Q: How does this starting nanobody sit on its target, a SprT-like family protein from Nitrososphaerota?

Target: MKRELNDIFKAYIVQLIIDKKTEKAIESLSQFYEIRPPDIVVGTIKGKRRTVYAVYVHRESRIYCINSEIFYNPFIIMHEFYHHLRTTAGVHKGSEKHANMYARDFIDAYKTIINVGQKHEDA

Nanobody: QLQLVESGGGLVQAGGSMRLSCAASRNTDILTVGWHRQAPGKQRELVAKILFTRPNYADSVKGRFTISRDNTKNTVYLQMNSLKVEDTAVYYCAAGEVGRRYSYWGQGTQVTVSS

This is the structural model for those sequences.
């Protein structure tokens, strides 16, 4: 089955985060879903263990990242965005498993699209 | 429908520089945009392409040409430095989905490099 236009969009989002444009990535993805974008900040999370890299806080509509490395990590950002999506857009499942699947789908789309783009001279 | 309009071509002395622009009628952020050229008596060849912010170049122009994208202006640029007489060609801007043939073409702009 050939890749759909949605895979190209997923790859675009991942590239924005790699290019240190995480806020634009979040805004663009939120516009696609027609939802308000969450806030995203670097900061410590009260009451969380040091091994927690990021968390979505629904009451604040905000993603906390412990440092800038996490802030620009596409997998982690997509994982936390999924939690925002499921609480804001309705019908999404709420497990950590589903958040990881969502994030992996974006990373896999990126790898595929970049590989195709590098190999084509003229089609 | 997507329309592409090239500008910036003309006459330049060998060793000189020139910047081509490709203005798009709508957003091309998720498309591959490429510059192609056709010299008299030769087949059209890809010079440079850009997918998102990732460029790719023909070997003959690596280190001399730079492709870039300004998404706020729906415009893709080709900066051409250290120009050679063999760079003389009509330069075309084209756009299409990654992995597919280019579906949209500009009408071209002439670049002439004199010795």

A: It lies across two helical stretches of the target. With each chain numbered sequentially, the binder's CDR2 sets Phe52 against target Ile8, Ala11, Tyr12, Gln15, Ile113 and Ile114, while its Lys49, Thr53 and Arg54 supply hydrogen bonds. CDR1 meets target Tyr12, and Val98 in CDR3 rests on target Ile8, Ile113 and Val116. All structures and changes in binding here are computed, not measured. Each mutant is compared with the parent, the best design so far.

Q: Should K49Y with F52L be considered a gain-of-binding mutant?

A: No, it is predicted to lose binding heavily. In the parent, Lys49 hydrogen-bonds to the target backbone at Gly117 and His120, and Phe52 spans both helices. Tyrosine lacks the flexible amine and leucine covers less surface, so either could be responsible, but the mutant cannot be placed reliably.

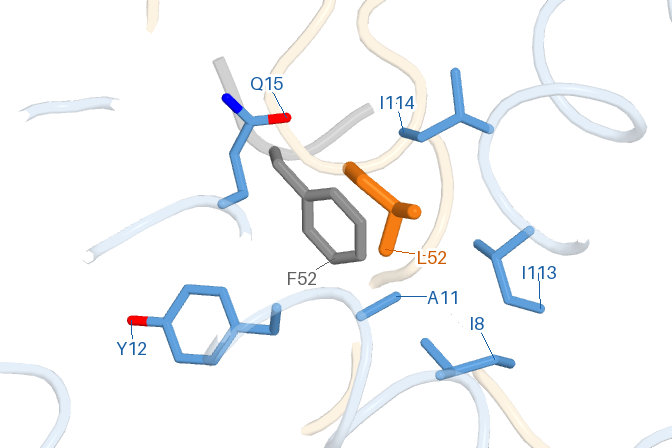
F52L overlaid on the parent's pose near target Ile8, Tyr12 and Ile113, with the old side chain gray, the new one orange and target residues blue. Each close-up shows one of several predicted models, with close polar atoms joined by dashes; the text counts only contacts that most of the models share.

Q: Does T32I tend to improve binding or spoil it?

A: It tends to improve it in the predictions, and this mutant becomes the parent. Thr32 in CDR1 has no steady partner, whereas isoleucine lies against target His120, probably offering the ring a better nonpolar surface. The binder's Lys49 also gains a bond to the target's Gln118 backbone, and its Leu51 and Thr53 settle against target Ile113 and Asp19, respectively.

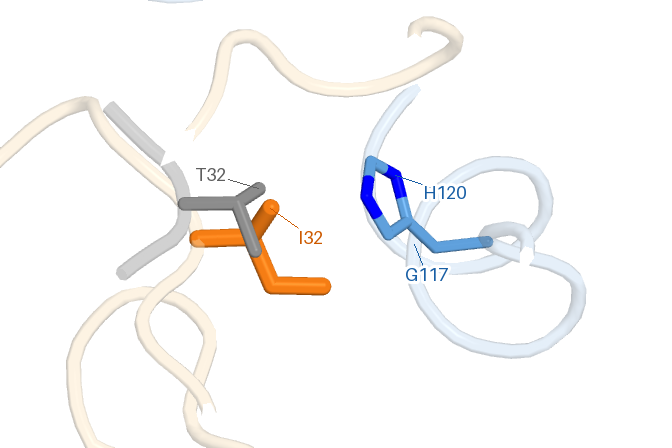
T32I beside target Gly117 and His120.

Q: Do L51F, T53A and R100G together favour binding or disfavour it?

A: They strongly disfavour predicted binding. The parent's Leu51 touches target Ile113 and Ile114, its Thr53 bonds to target Asp19, and its Arg100 backbone bonds to target His120. Alanine removes a bonding hydroxyl, but no dependable structure emerges and the blame cannot be divided.

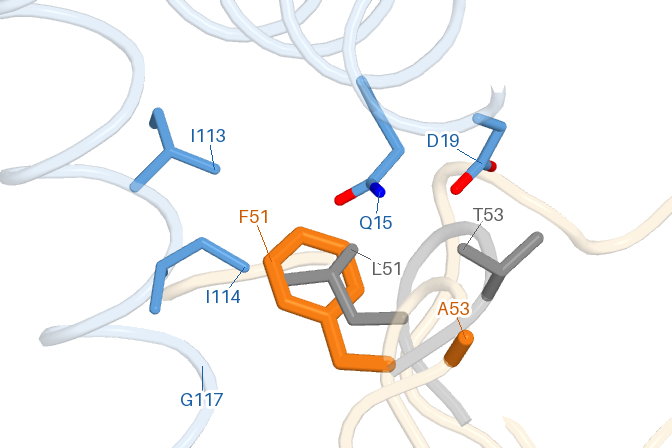
L51F and T53A near target Asp19, Ile113 and Ile114.

Q: Does T53I reduce binding to the target?

A: Yes, predicted binding falls sharply, leaving no clear pose. Isoleucine is branched like threonine but cannot hydrogen-bond to target Asp19, which suggests that this carboxylate needs a polar partner.

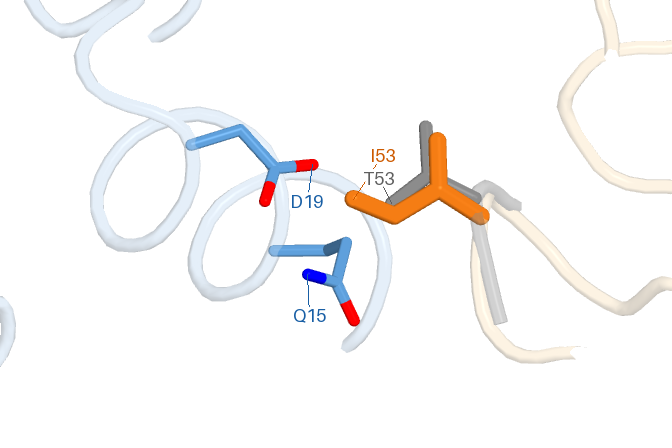
T53I beside target Gln15 and Asp19.

Q: Imagine a mutant differing from the parent only by R54S. How would its affinity compare?

A: Its predicted affinity is much lower. The binder's Arg54 stretches along target Gln15 and Ile114 and bonds to target Tyr110. Serine, apparently too short, only grazes the first two and loses the bond. The binder also loses Thr53's packing against target Asp19 and Gly99's backbone bond to target His120.

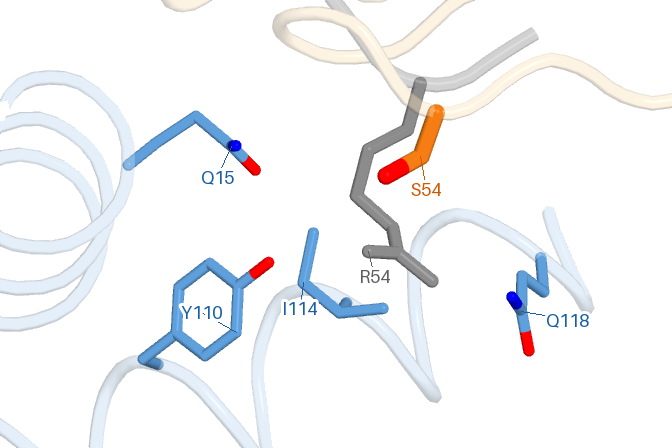
R54S among target Gln15, Tyr110 and Ile114.

Q: Would D29V with K49L be a gain or a loss for binding?

A: A large predicted loss. The parent's Asp29 hydrogen-bonds to target Tyr12, and its Lys49 to the target backbone at Gly117, Gln118 and His120. Hydrocarbon side chains cannot make those bonds, a plausible cause, though the mutant's placement is uncertain.

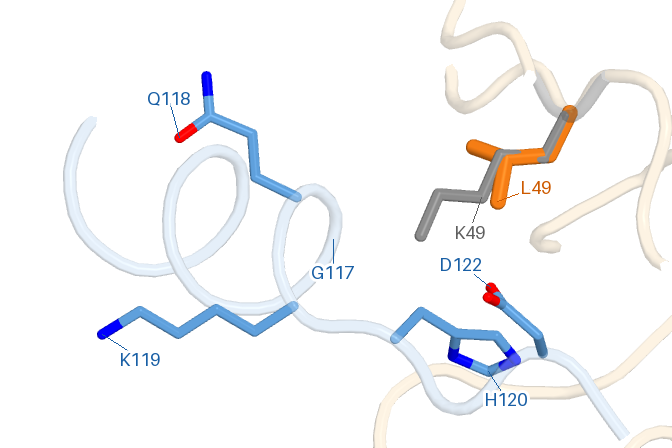
K49L overlaid on the parent's pose near target Gly117, Gln118 and His120.

Q: Should G99D, R100Y and Y102L count as a gain-of-binding combination?

A: No, it is expected to lose much of its binding. The parent's CDR3 holds target His120 through the backbones of Gly99 and Arg100, while its Tyr102 lies against target His120 and Asp122. The substitutions may reshape this loop, but there is no trustworthy pose to confirm that.

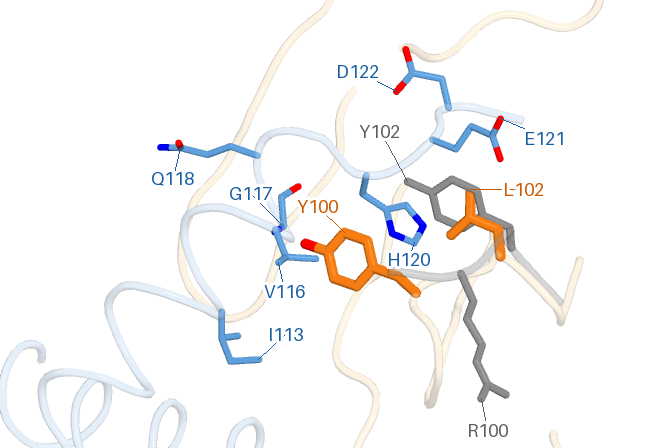
R100Y and Y102L overlaid on the parent's pose near target Val116, His120 and Asp122.

Q: Does E97L tend to improve or spoil binding?

A: It is predicted to spoil it badly. Glu97 in CDR3 only brushes target His120, and the mutant has no settled placement, so the contacts do not explain the loss.

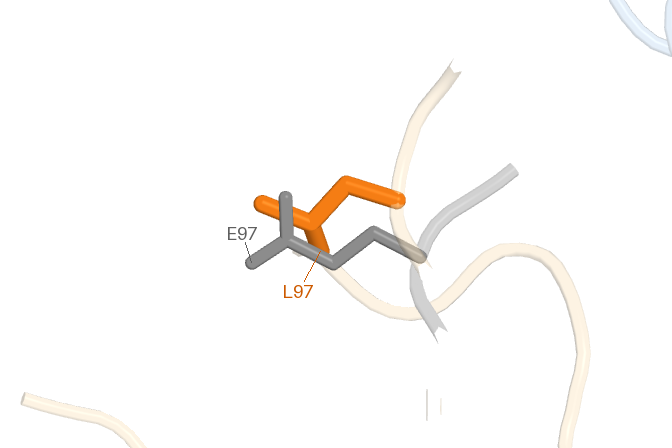
E97L, with no target residue close enough to be drawn.

Q: Does D29E with R54Y favour binding or disfavour it?

A: It disfavours modelled binding by a wide margin. Both new residues keep the old contacts: Glu29 with target Tyr12, and Tyr54 with target Gln15, Tyr110 and Ile114. However, the binder's Thr53 loses hold of target Asp19, and its Gly99 loses the bond to target His120. Accommodating the new shapes may cost contacts elsewhere.

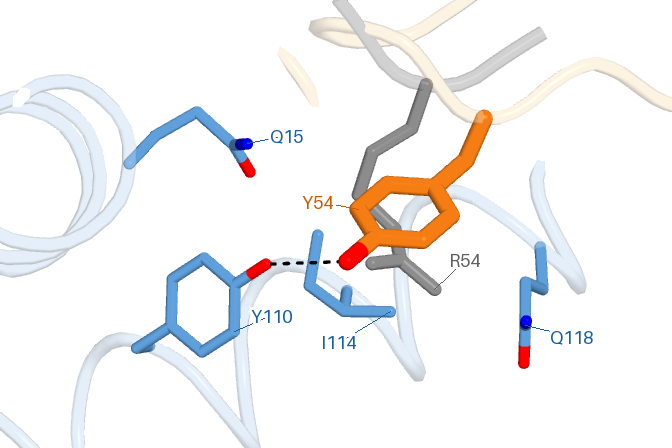
R54Y among target Gln15, Tyr110 and Ile114.

Q: Does D29N with Y102R reduce binding?

A: Yes, greatly, according to the prediction. Asparagine removes the charge facing target Tyr12, and arginine replaces the ring lying against target His120 and Asp122. Either could matter, and no reliable complex is available to show how.

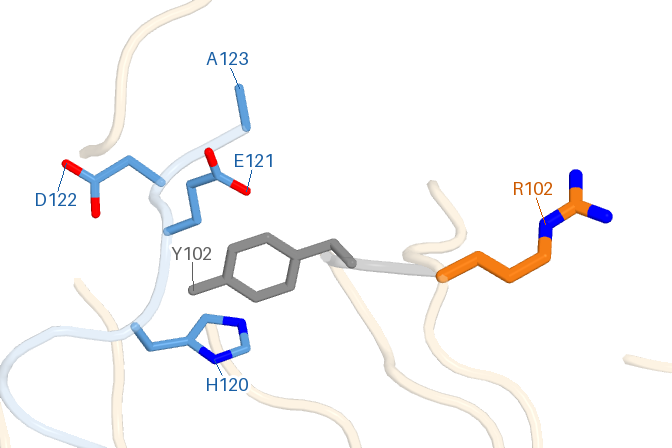
Y102R overlaid on the parent's pose near target His120 and Asp122.

Q: Imagine the parent with only T53S, G99S and R100K changed. How would its affinity compare?

A: Its computed affinity is much higher, and all three substitutions carry forward. Ser53 keeps the hydrogen bond to target Asp19 with less packing, and Lys100 keeps the backbone bond to target His120. Ser99 gives up glycine's bond to that histidine and just grazes target Val116, while the binder's Phe52 regains contact with target Ile8. These small shifts do not readily explain so large a gain, and no single substitution can be credited.

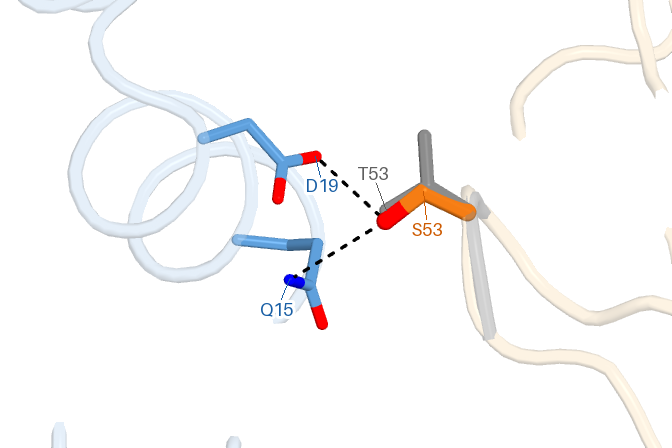
T53S beside target Gln15 and Asp19.

Q: Would D29G, I32V and Y102N together be a gain or a loss?

A: A large loss of predicted binding. Gly29 abandons target Tyr12, and Val32 still meets target His120 but no longer Gly117, whose bond to the binder's Lys49 also goes. Asn102 trades ring packing for hydrogen bonds to target His120 and the Asp122 backbone, which apparently cannot compensate.

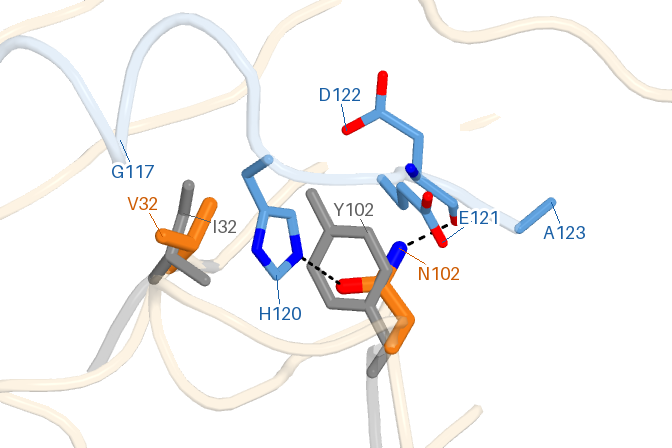
Y102N and I32V near target Gly117, His120 and Asp122.

Q: Should N56S, K100P and R101D be considered a gain-of-binding set?

A: No, modelled binding drops steeply, with no convincing pose. The parent's Asn56 in CDR2 hardly reaches target Gln118, but its Lys100 backbone bonds to target His120, and its Arg101 bonds to the target's Asp122 backbone and touches Ala123. Proline may distort CDR3, and the new aspartate may repel the target's acidic tail.

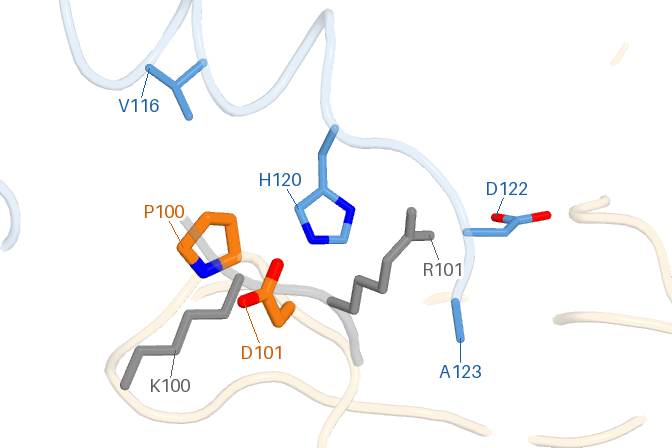
R101D and K100P overlaid on the parent's pose near target His120, Asp122 and Ala123.

Q: Does I30M with Y102Q tend to improve binding or spoil it?

A: It tends to spoil predicted binding. Met30 in CDR1 keeps target Ile8 and Tyr12 and adds Phe9, while Gln102 still touches target His120 and Asp122. The contacts alone do not account for this, though more flexible side chains may cost more to hold in place.

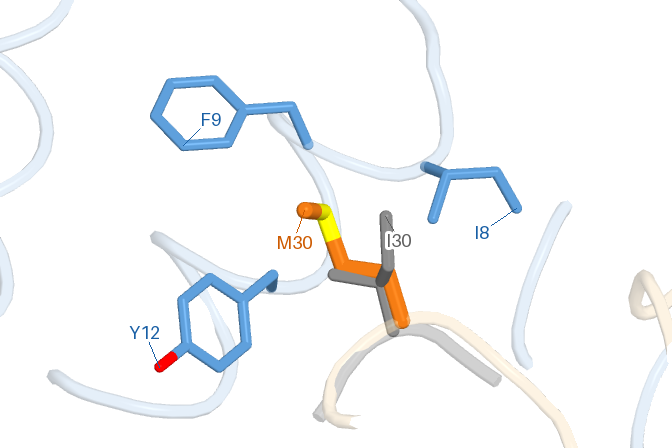
I30M beside target Ile8, Phe9 and Tyr12.

Q: Do N56R, V98A and R101K favour binding or disfavour it?

A: They are expected to disfavour it strongly. Arg56 adds bulk near target Gln118, Ala98 offers target Val116 less surface than valine does, and Lys101 may not reproduce arginine's bond to the target's Asp122 backbone. With the mutant's position unresolved, these remain possibilities.

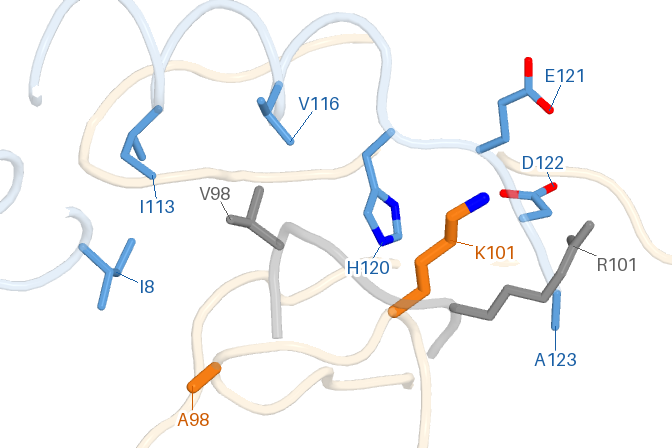
V98A and R101K overlaid on the parent's pose near target Val116, Asp122 and Ala123.

Q: Does E97L reduce binding in the current parent?

A: Yes, it again reduces predicted binding severely and leaves the pose uncertain. The binder's Glu97 still makes only glancing contact with target His120, so any role is probably indirect, perhaps in shaping CDR3.

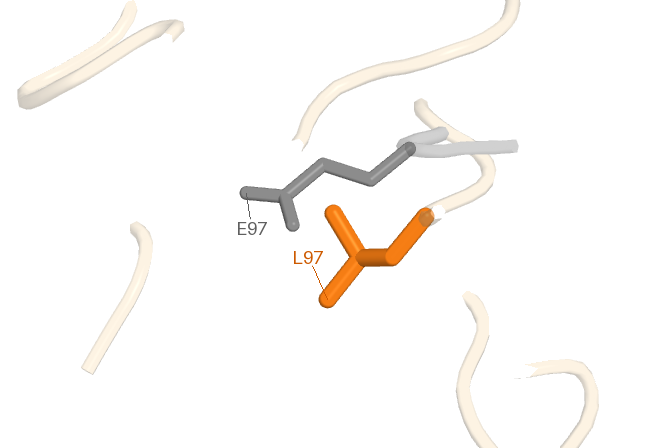
E97L, with no target residue near enough to show.

Q: Imagine a mutant with I30R, F52L and S53R. How would its affinity compare with the parent's?

A: Its expected affinity is far lower, and it finds no credible placement. Arg30 brings charge to where isoleucine meets target Ile8 and Tyr12, and Leu52 removes the ring spanning the helices. Arg53 could in principle pair with target Asp19, but may be too long to replace serine there.

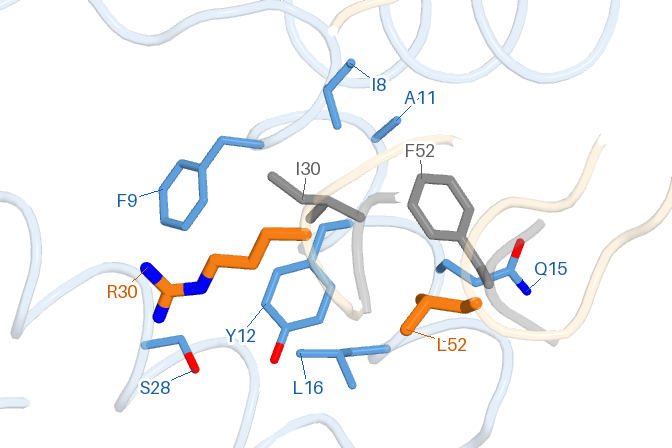
F52L and I30R near target Ile8, Phe9, Tyr12 and Gln15.

Q: Would I30L with E97L be a gain or a loss for binding?

A: A predicted gain, and both substitutions are kept. Leu30 adds target Phe9 to its contacts with Ile8 and Tyr12, while Leu97 only skims target Ile8 and His120. The binder's Val98 picks up target Ile8, and its Arg101 lets go of target Ala123. Since E97L alone fares badly in the same parent, I30L rescues it, perhaps through a better hydrophobic fit. Whether Leu97 itself helps is unknown.

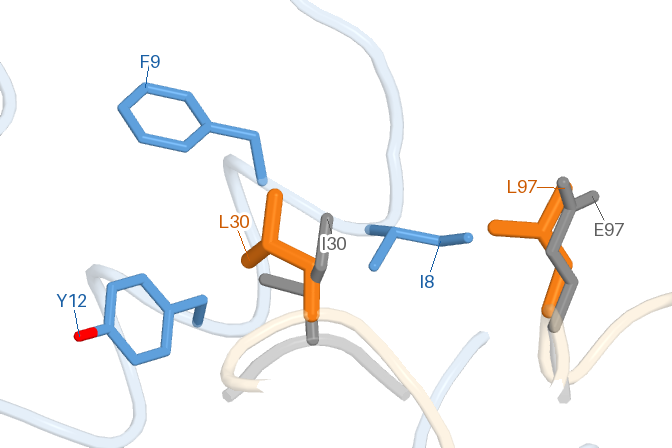
I30L and E97L, with target Ile8, Phe9 and Tyr12.

Q: Which design is best overall?

A: That last mutant, which carries I30L, T32I, T53S, E97L, G99S and R100K. It is predicted to bind far better than the starting design, with a confidently modelled interface.

Its sequence: QLQLVESGGGLVQAGGSMRLSCAASRNTDLLIVGWHRQAPGKQRELVAKILFSRPNYADSVKGRFTISRDNTKNTVYLQMNSLKVEDTAVYYCAAGLVSKRYSYWGQGTQVTVSS

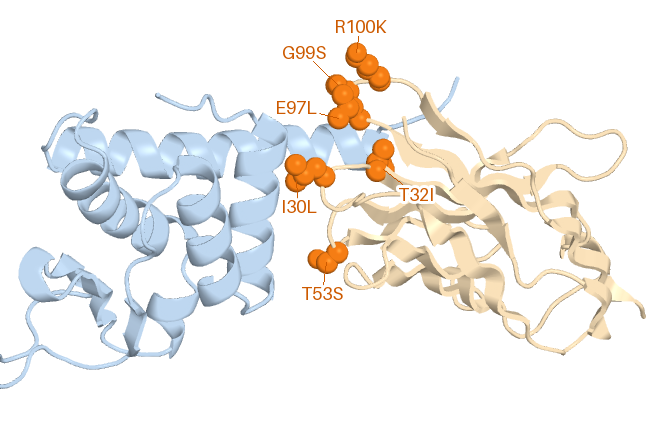
The whole final complex, with the target pale blue, the binder pale orange and side chains that differ from the start as orange spheres.

Q: What does this target want from a binder?

A: The predictions favour nonpolar cover for the helices: an aromatic ring at binder position 52, with Leu30, Leu51 and Val98 around target Ile8, Phe9, Tyr12 and Ile113. Around that core, they favour a small hydroxyl side chain at binder position 53 for target Asp19, a long Arg54 reaching target Tyr110, and Asp29 facing target Tyr12. The target's His120 region is held by the binder's Ile32, Lys49, Tyr102 and Lys100 backbone. Single substitutions support the choices at positions 32, 53 and 54, while the others rest on contacts and combined changes.

The predictions argue against a hydrophobic residue at binder position 53, a short one at 54, and Leu97 without Leu30. Combinations that replace the binder's Asp29, Lys49, Phe52, Arg101 or Tyr102 also lose predicted binding, sometimes even when the local contacts survive.